A nanobody against the ribosomal processing protease Prp

We start with a 112-residue nanobody, modelled against the ribosomal processing cysteine protease Prp from Eubacteriales.

The target sequence is: MTRAVLFEDAAGRITGVSVKGHSGYAEEGSDIVCAGISTLLITIDQALCSLVGLSPIEHGGEDGFAEVLLPPGITDKQMAQAQLLFGALRIGFSAIAEQYPAYFRLTTRKVH

The starting nanobody is: EVQLVESGGGLVQAGGSLRLSCVASGITLSSRGLAWYRQPPGNERDWVATIKNDITNYADSVKGRFTVSRDNAKNTLYLQMNSLEPEDTATYYCWDSRSEIWGQGTLVTVSS

In silico complex, binder last:
Amino acid sequence: MTRAVLFEDAAGRITGVSVKGHSGYAEEGSDIVCAGISTLLITIDQALCSLVGLSPIEHGGEDGFAEVLLPPGITDKQMAQAQLLFGALRIGFSAIAEQYPAYFRLTTRKVH
Amino acid sequence: EVQLVESGGGLVQAGGSLRLSCVASGITLSSRGLAWYRQPPGNERDWVATIKNDITNYADSVKGRFTVSRDNAKNTLYLQMNSLEPEDTATYYCWDSRSEIWGQGTLVTVSS
């Protein structure tokens, strides 16, 4: 099972995402659940860079772990744009979790 | 061990130019998300510019005046600052998104 966690600050803003584990839906290379999760995560990470102008903090990328966090000192405009992108990620991850509940779970965790 | 060392700061008159350098050791800069930040006296660090995968982005206050670039052969990040204004007075820091390491900073003072 793959588990995604959206990190939420005290103001309710999403400050990052982590994804851990393997879906177990199919063999590596044929796992459409894993492919969908990875595509959404990579897209949001790249969009934070190319569309918002951020250099996200990136951890993992192998061994069934990846994490993308907002960097320090971003502008109010950049924060608003990041919230739109994380909103789109939440929509996509929620759709996968509804379709494949045995293989993918999405939760939200408050952080400081 | 990862180190980032800024240099090139100094005193300059308004309208002048400076080129800041950030030399990296312990990492290779070529594929990383890198940024310049600045901390004006008595204020928090503010984002200035980002470079990742040769995509550059700038804060509105410096757009058109500052240029971020990278020289992979020298493992060095640059910030070319033109048309400097007194409000550009700050300590300038380079930052690596993957290691989350800061340089020690270089002071830029712009006199009117």

Every structure and binding effect here is predicted, not measured. Numbering runs sequentially along each chain, not by an antibody scheme.

The nanobody sits across a target stretch running from a helix (D45, C49, S50) through a loop (G53 to P56) into a strand (I57 to H59). CDR1 hydrogen-bonds to the target's S55, CDR2 covers the helix and loop, and CDR3 meets the strand and the target's P71 and P72. The binder's framework residues Y37, W47 and W102 rest against the target's P72, G73 and Q78. We compare each variant with the working design, meaning the best so far.

1. We begin with N53Q in CDR2, where the binder's asparagine has no lasting contact with the target. Against the starting design, predicted binding is equivalent. Glutamine finds no steady partner either, so the longer amide seems to add nothing, and we keep N53.

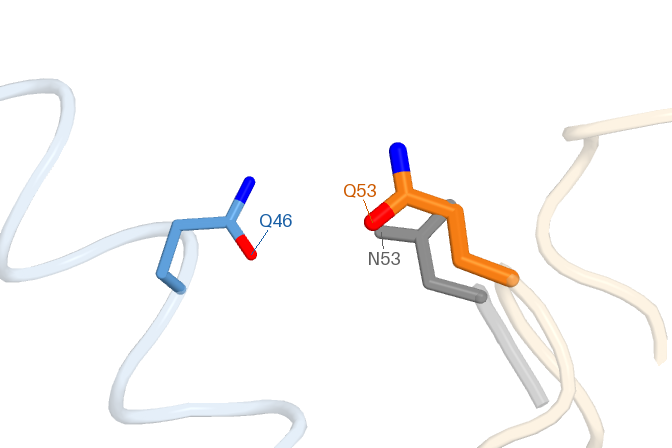
N53Q near the target's Q46, with the old side chain gray, the new one orange and target residues blue. Dashes in these pictures mark polar contacts in a single prediction; the text follows the consensus of the predictions, so the two can differ.

2. The binder's N57, in CDR2, hydrogen-bonds to the backbone of the target's C49 and lies against G53. With N57A in place, the binder is predicted to outperform the working design. Alanine keeps only the G53 contact. The binder's T50 now also presses on G53, while its G33 and S97 lose hydrogen bonds to S55. A smaller side chain may let CDR2 settle closer. We carry N57A forward.

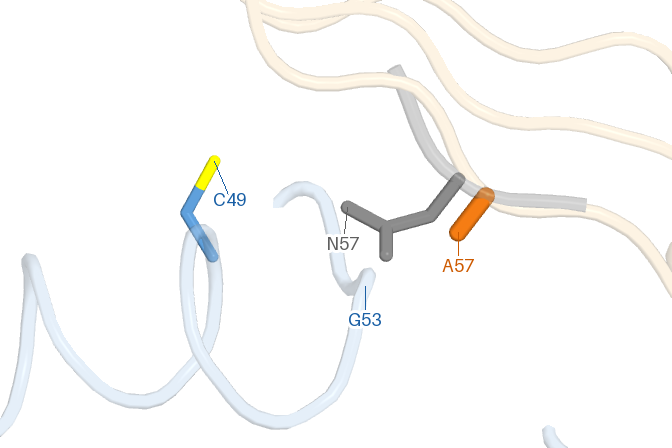
N57A with the target's C49 and G53.

3. T50A changes the CDR2 threonine that hydrogen-bonds to the target's G53 backbone and touches G53 and S55. The predicted binding outcome, relative to the working design, is a large loss. No reliable pose emerges. Alanine lacks both the hydroxyl and the branching methyl, and either could matter. T50 stays.

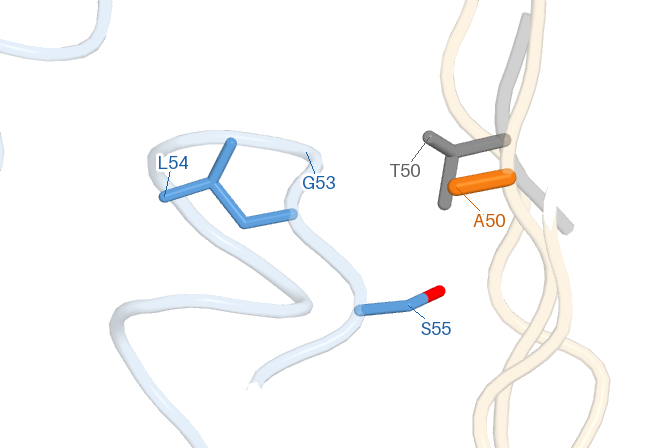
T50A with the target's G53, L54 and S55.

4. Next is I55F, at a CDR2 isoleucine resting on the target's C49 and S50. Predicted binding comes out about level with the working design. Phenylalanine reaches G53 as well, and the binder's G33 and S97 regain their bonds to S55, but T50 loses its packing against G53. These shifts may cancel out, and we keep I55.

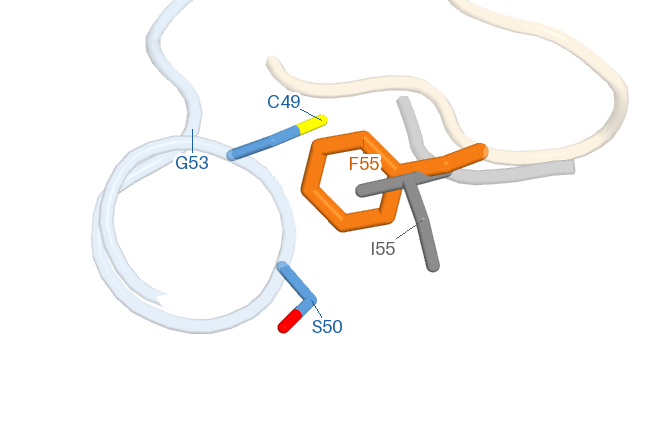
I55F with the target's C49, S50 and G53.

5. T50S returns to the threonine that bonds to the target's G53 and contacts S55. With serine in place, the binder is predicted to underperform the working design. Serine only grazes those residues, although it has a hydroxyl. Threonine's methyl probably fills space and steadies that hydroxyl, which would explain why serine falls between threonine and alanine. We keep T50.

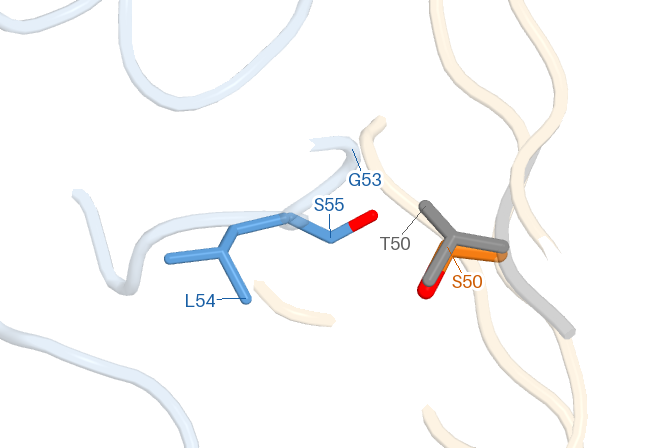
T50S with the target's G53, L54 and S55.

6. In CDR1 we try G33E, at a glycine that only brushes the target's S55. The computed binding outcome is a large loss against the working design. The model cannot place this variant with confidence. There may be no room for a side chain here, and a negative charge near the target's E58 could add to the cost. G33 stays.

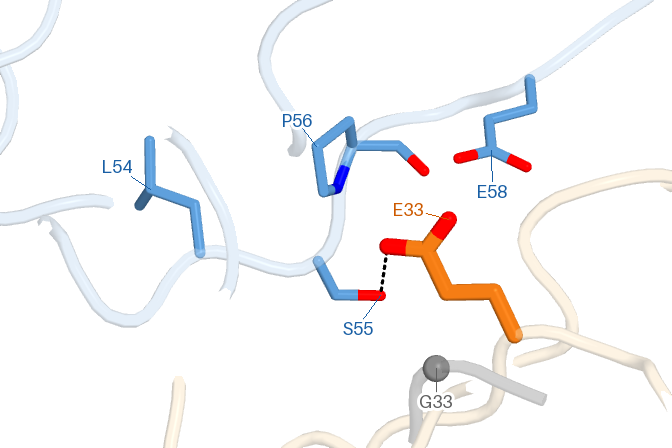
G33E with the target's L54, S55, P56 and E58.

7. S97N changes a CDR3 serine that lies against the target's S55. Predicted binding is better than the working design's. Asparagine keeps that contact and hydrogen-bonds to the P56 backbone and to E58, while its own backbone pairs with that of E58. The binder's G33 also recovers its bond to S55, and K52 its salt bridge to D45. An amide both donates and accepts hydrogen bonds, which likely suits this exposed strand edge. We carry S97N forward.

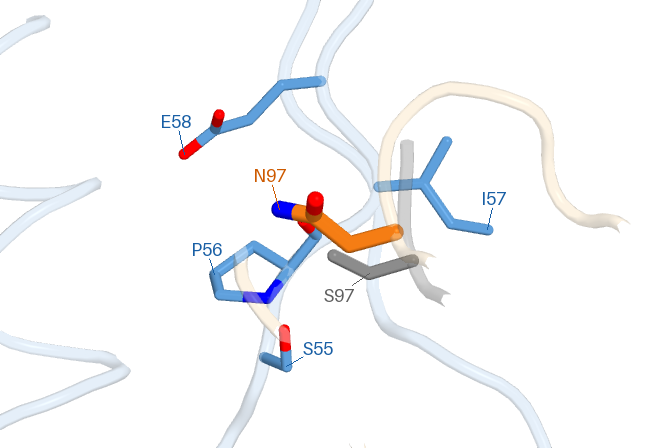
S97N with the target's S55, P56, I57 and E58.

8. Now we try G33T, at the glycine whose backbone again bonds to the target's S55. With threonine in place, the binder is predicted to fall far below the working design. No dependable pose is found. Threonine is neutral, so charge cannot explain both results here. Tight space, or a backbone shape that favors glycine, fits better. We keep G33.

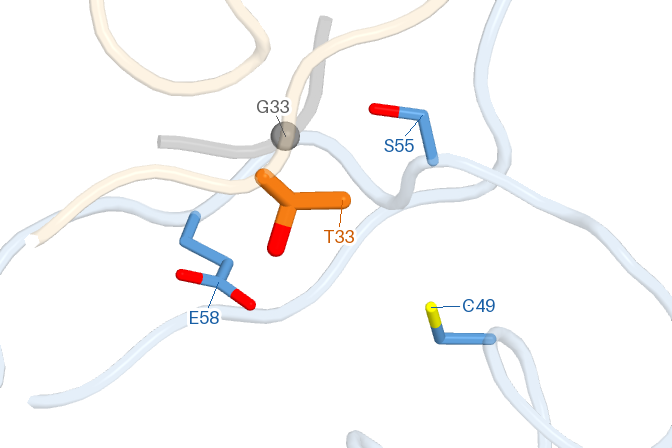
G33T with the target's C49, S55 and E58.

9. W95K replaces the CDR3 tryptophan lying against the target's I57, P71 and P72. Compared with the working design, the expected binding outcome is a large loss. The modelled complex becomes uncertain. A flexible, charged lysine is probably a poor substitute for a broad ring on this nonpolar patch. W95 stays.

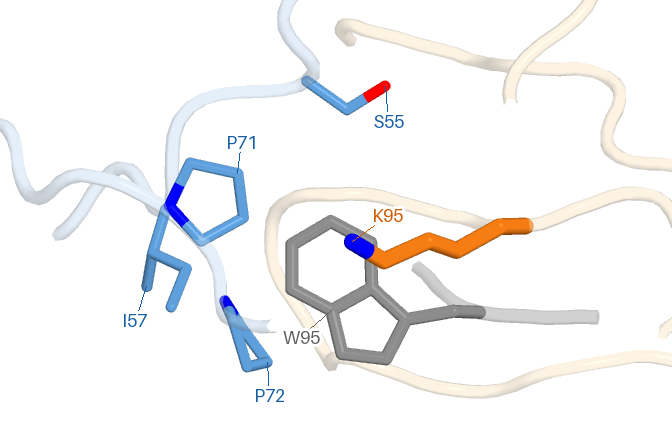
W95K with the target's S55, I57, P71 and P72.

10. I51F changes a CDR2 isoleucine that has no steady hold on the target. Predicted binding improves on the working design. Phenylalanine only skims the target's S55. The backbone bond to S55 passes from the binder's G33 to L34, T50 loses its S55 contact, and K52 gives up D45 and touches P56. These exchanges do not clearly explain the gain, though the ring may reposition the binder's loops. We carry I51F forward.

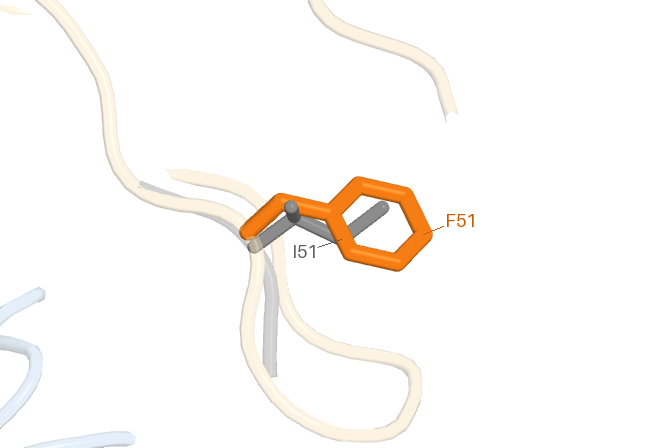
I51F, with no target residue close enough to be drawn.

11. W95Q revisits the tryptophan, which now contacts the target's S55 along with I57, P71 and P72. With glutamine in place, the binder is expected to do far worse than the working design. It has no trustworthy pose. Glutamine is uncharged, so the problem it shares with lysine is probably the missing ring surface. We keep W95.

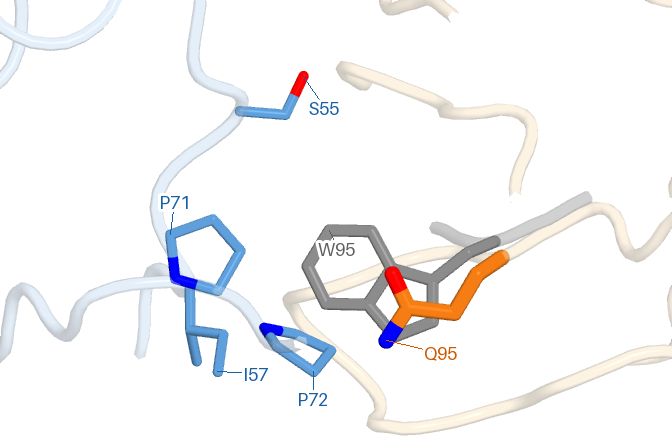
W95Q laid onto the earlier design's pose, with the target's S55, I57, P71 and P72.

12. L34Q changes the CDR1 leucine whose backbone hydrogen-bonds to the target's S55. The predicted binding outcome is a gain over the working design. Glutamine makes the same backbone bond and adds no new contact, so the contacts do not explain this result. We carry L34Q forward.

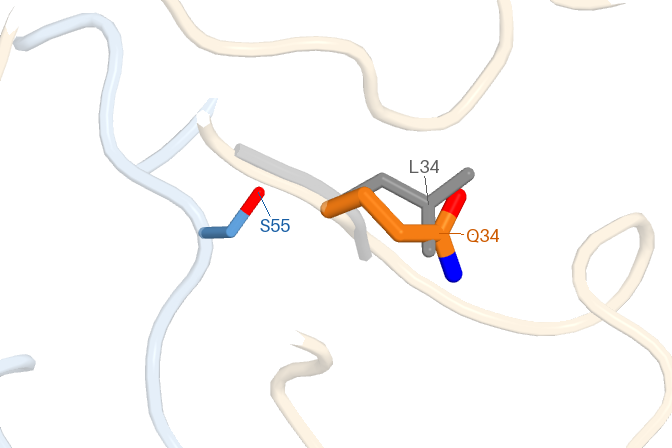
L34Q with the target's S55.

13. A57I enlarges the CDR2 alanine sitting against the target's G53. Predicted binding is far worse than the working design's. Isoleucine still touches G53, and the binder's K52 regains D45, but Q34 and K52 lose their contacts with S55, and W47 loses its contact with T75. Extra bulk may push the binder out of position, consistent with alanine also beating asparagine. A57 stays.

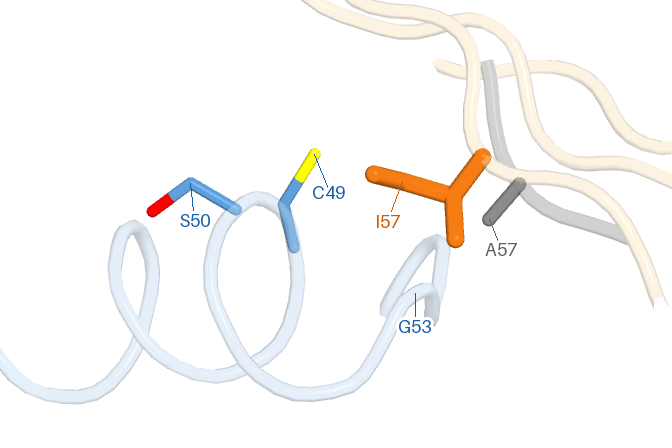
A57I with the target's C49, S50 and G53.

14. N97T replaces the CDR3 asparagine that touches the target's S55 and bonds to P56 and E58. With threonine in place, the binder is predicted to trail the working design by a wide margin. It cannot be placed reliably. Threonine lacks the amide's reach, and since serine was tolerated earlier, its branching may also crowd the strand edge. We keep N97.

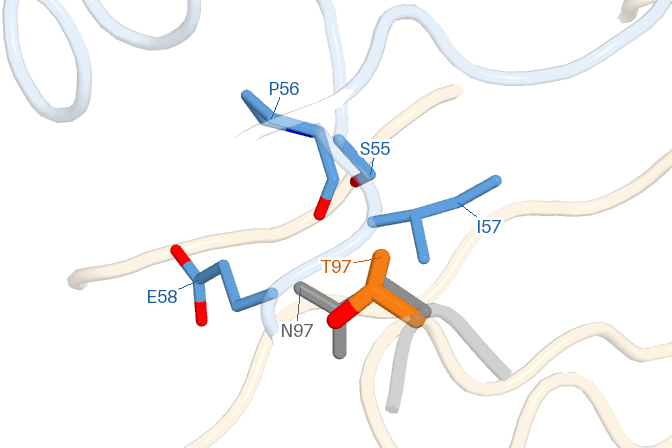
N97T with the target's S55, P56, I57 and E58.

15. W95Y puts another aromatic residue where tryptophan covers the target's S55, I57, P71 and P72. The modelled binding outcome, against the working design, is a large loss. No convincing pose appears. Aromatic character alone seems insufficient, and the patch probably needs the size and shape of tryptophan's fused rings. W95 stays.

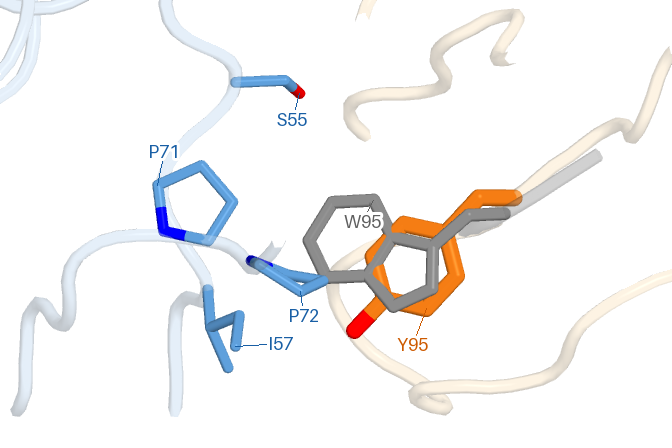
W95Y with the target's S55, I57, P71 and P72.

16. I55V shortens the CDR2 isoleucine resting on the target's C49 and S50. Predicted binding roughly matches the working design. Valine keeps C49 and lets go of S50. With phenylalanine also level, this position appears to accept nonpolar residues of quite different sizes. We keep I55.

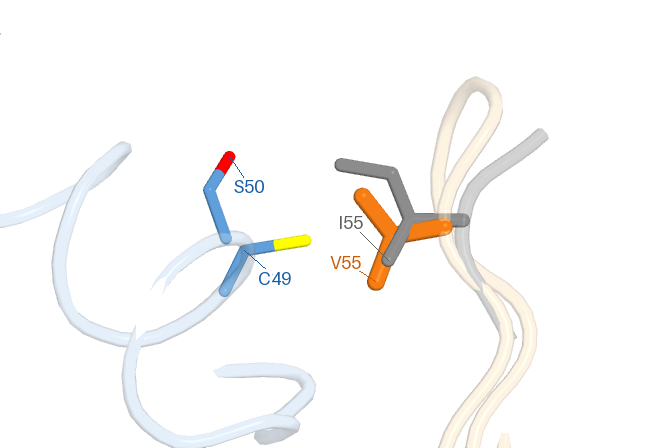
I55V with the target's C49 and S50.

The best design overall comes from variant 12 and carries L34Q, I51F, N57A and S97N. It has a confidently modelled interface and is predicted to bind far better than the start.

Its sequence is: EVQLVESGGGLVQAGGSLRLSCVASGITLSSRGQAWYRQPPGNERDWVATFKNDITAYADSVKGRFTVSRDNAKNTLYLQMNSLEPEDTATYYCWDNRSEIWGQGTLVTVSS

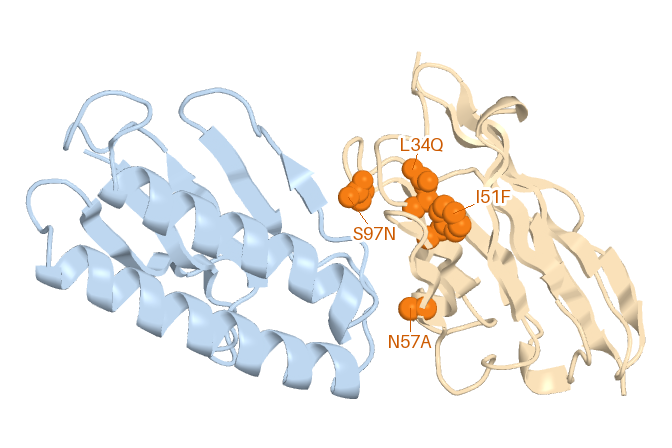
The final complex, with the target pale blue, the binder pale orange and side chains that differ from the start as orange spheres.

So what does this target want? The predictions favor a close fit along its G53 to E58 stretch, with a large ring over I57, P71 and P72. On the binder, that means tryptophan at 95, threonine at 50 to bond to the target's G53 backbone, and asparagine at 97 to engage P56 and E58. They favor glycine at 33 and alanine at 57, where space seems tight. F51 and Q34 also help, for reasons the contacts leave open.

Around this core, the binder's K52 and R98 form salt bridges with the target's E58, and E100 bonds to H59. Y37 and W102 meet P72, and W47 meets G73, T75 and Q78. None of these binder residues is varied, so their importance is untested. Binder positions 53 and 55 tolerate the mutations tried. The predictions argue against adding bulk at 33 or 57, trimming T50, putting threonine at 97, or replacing W95, even with tyrosine.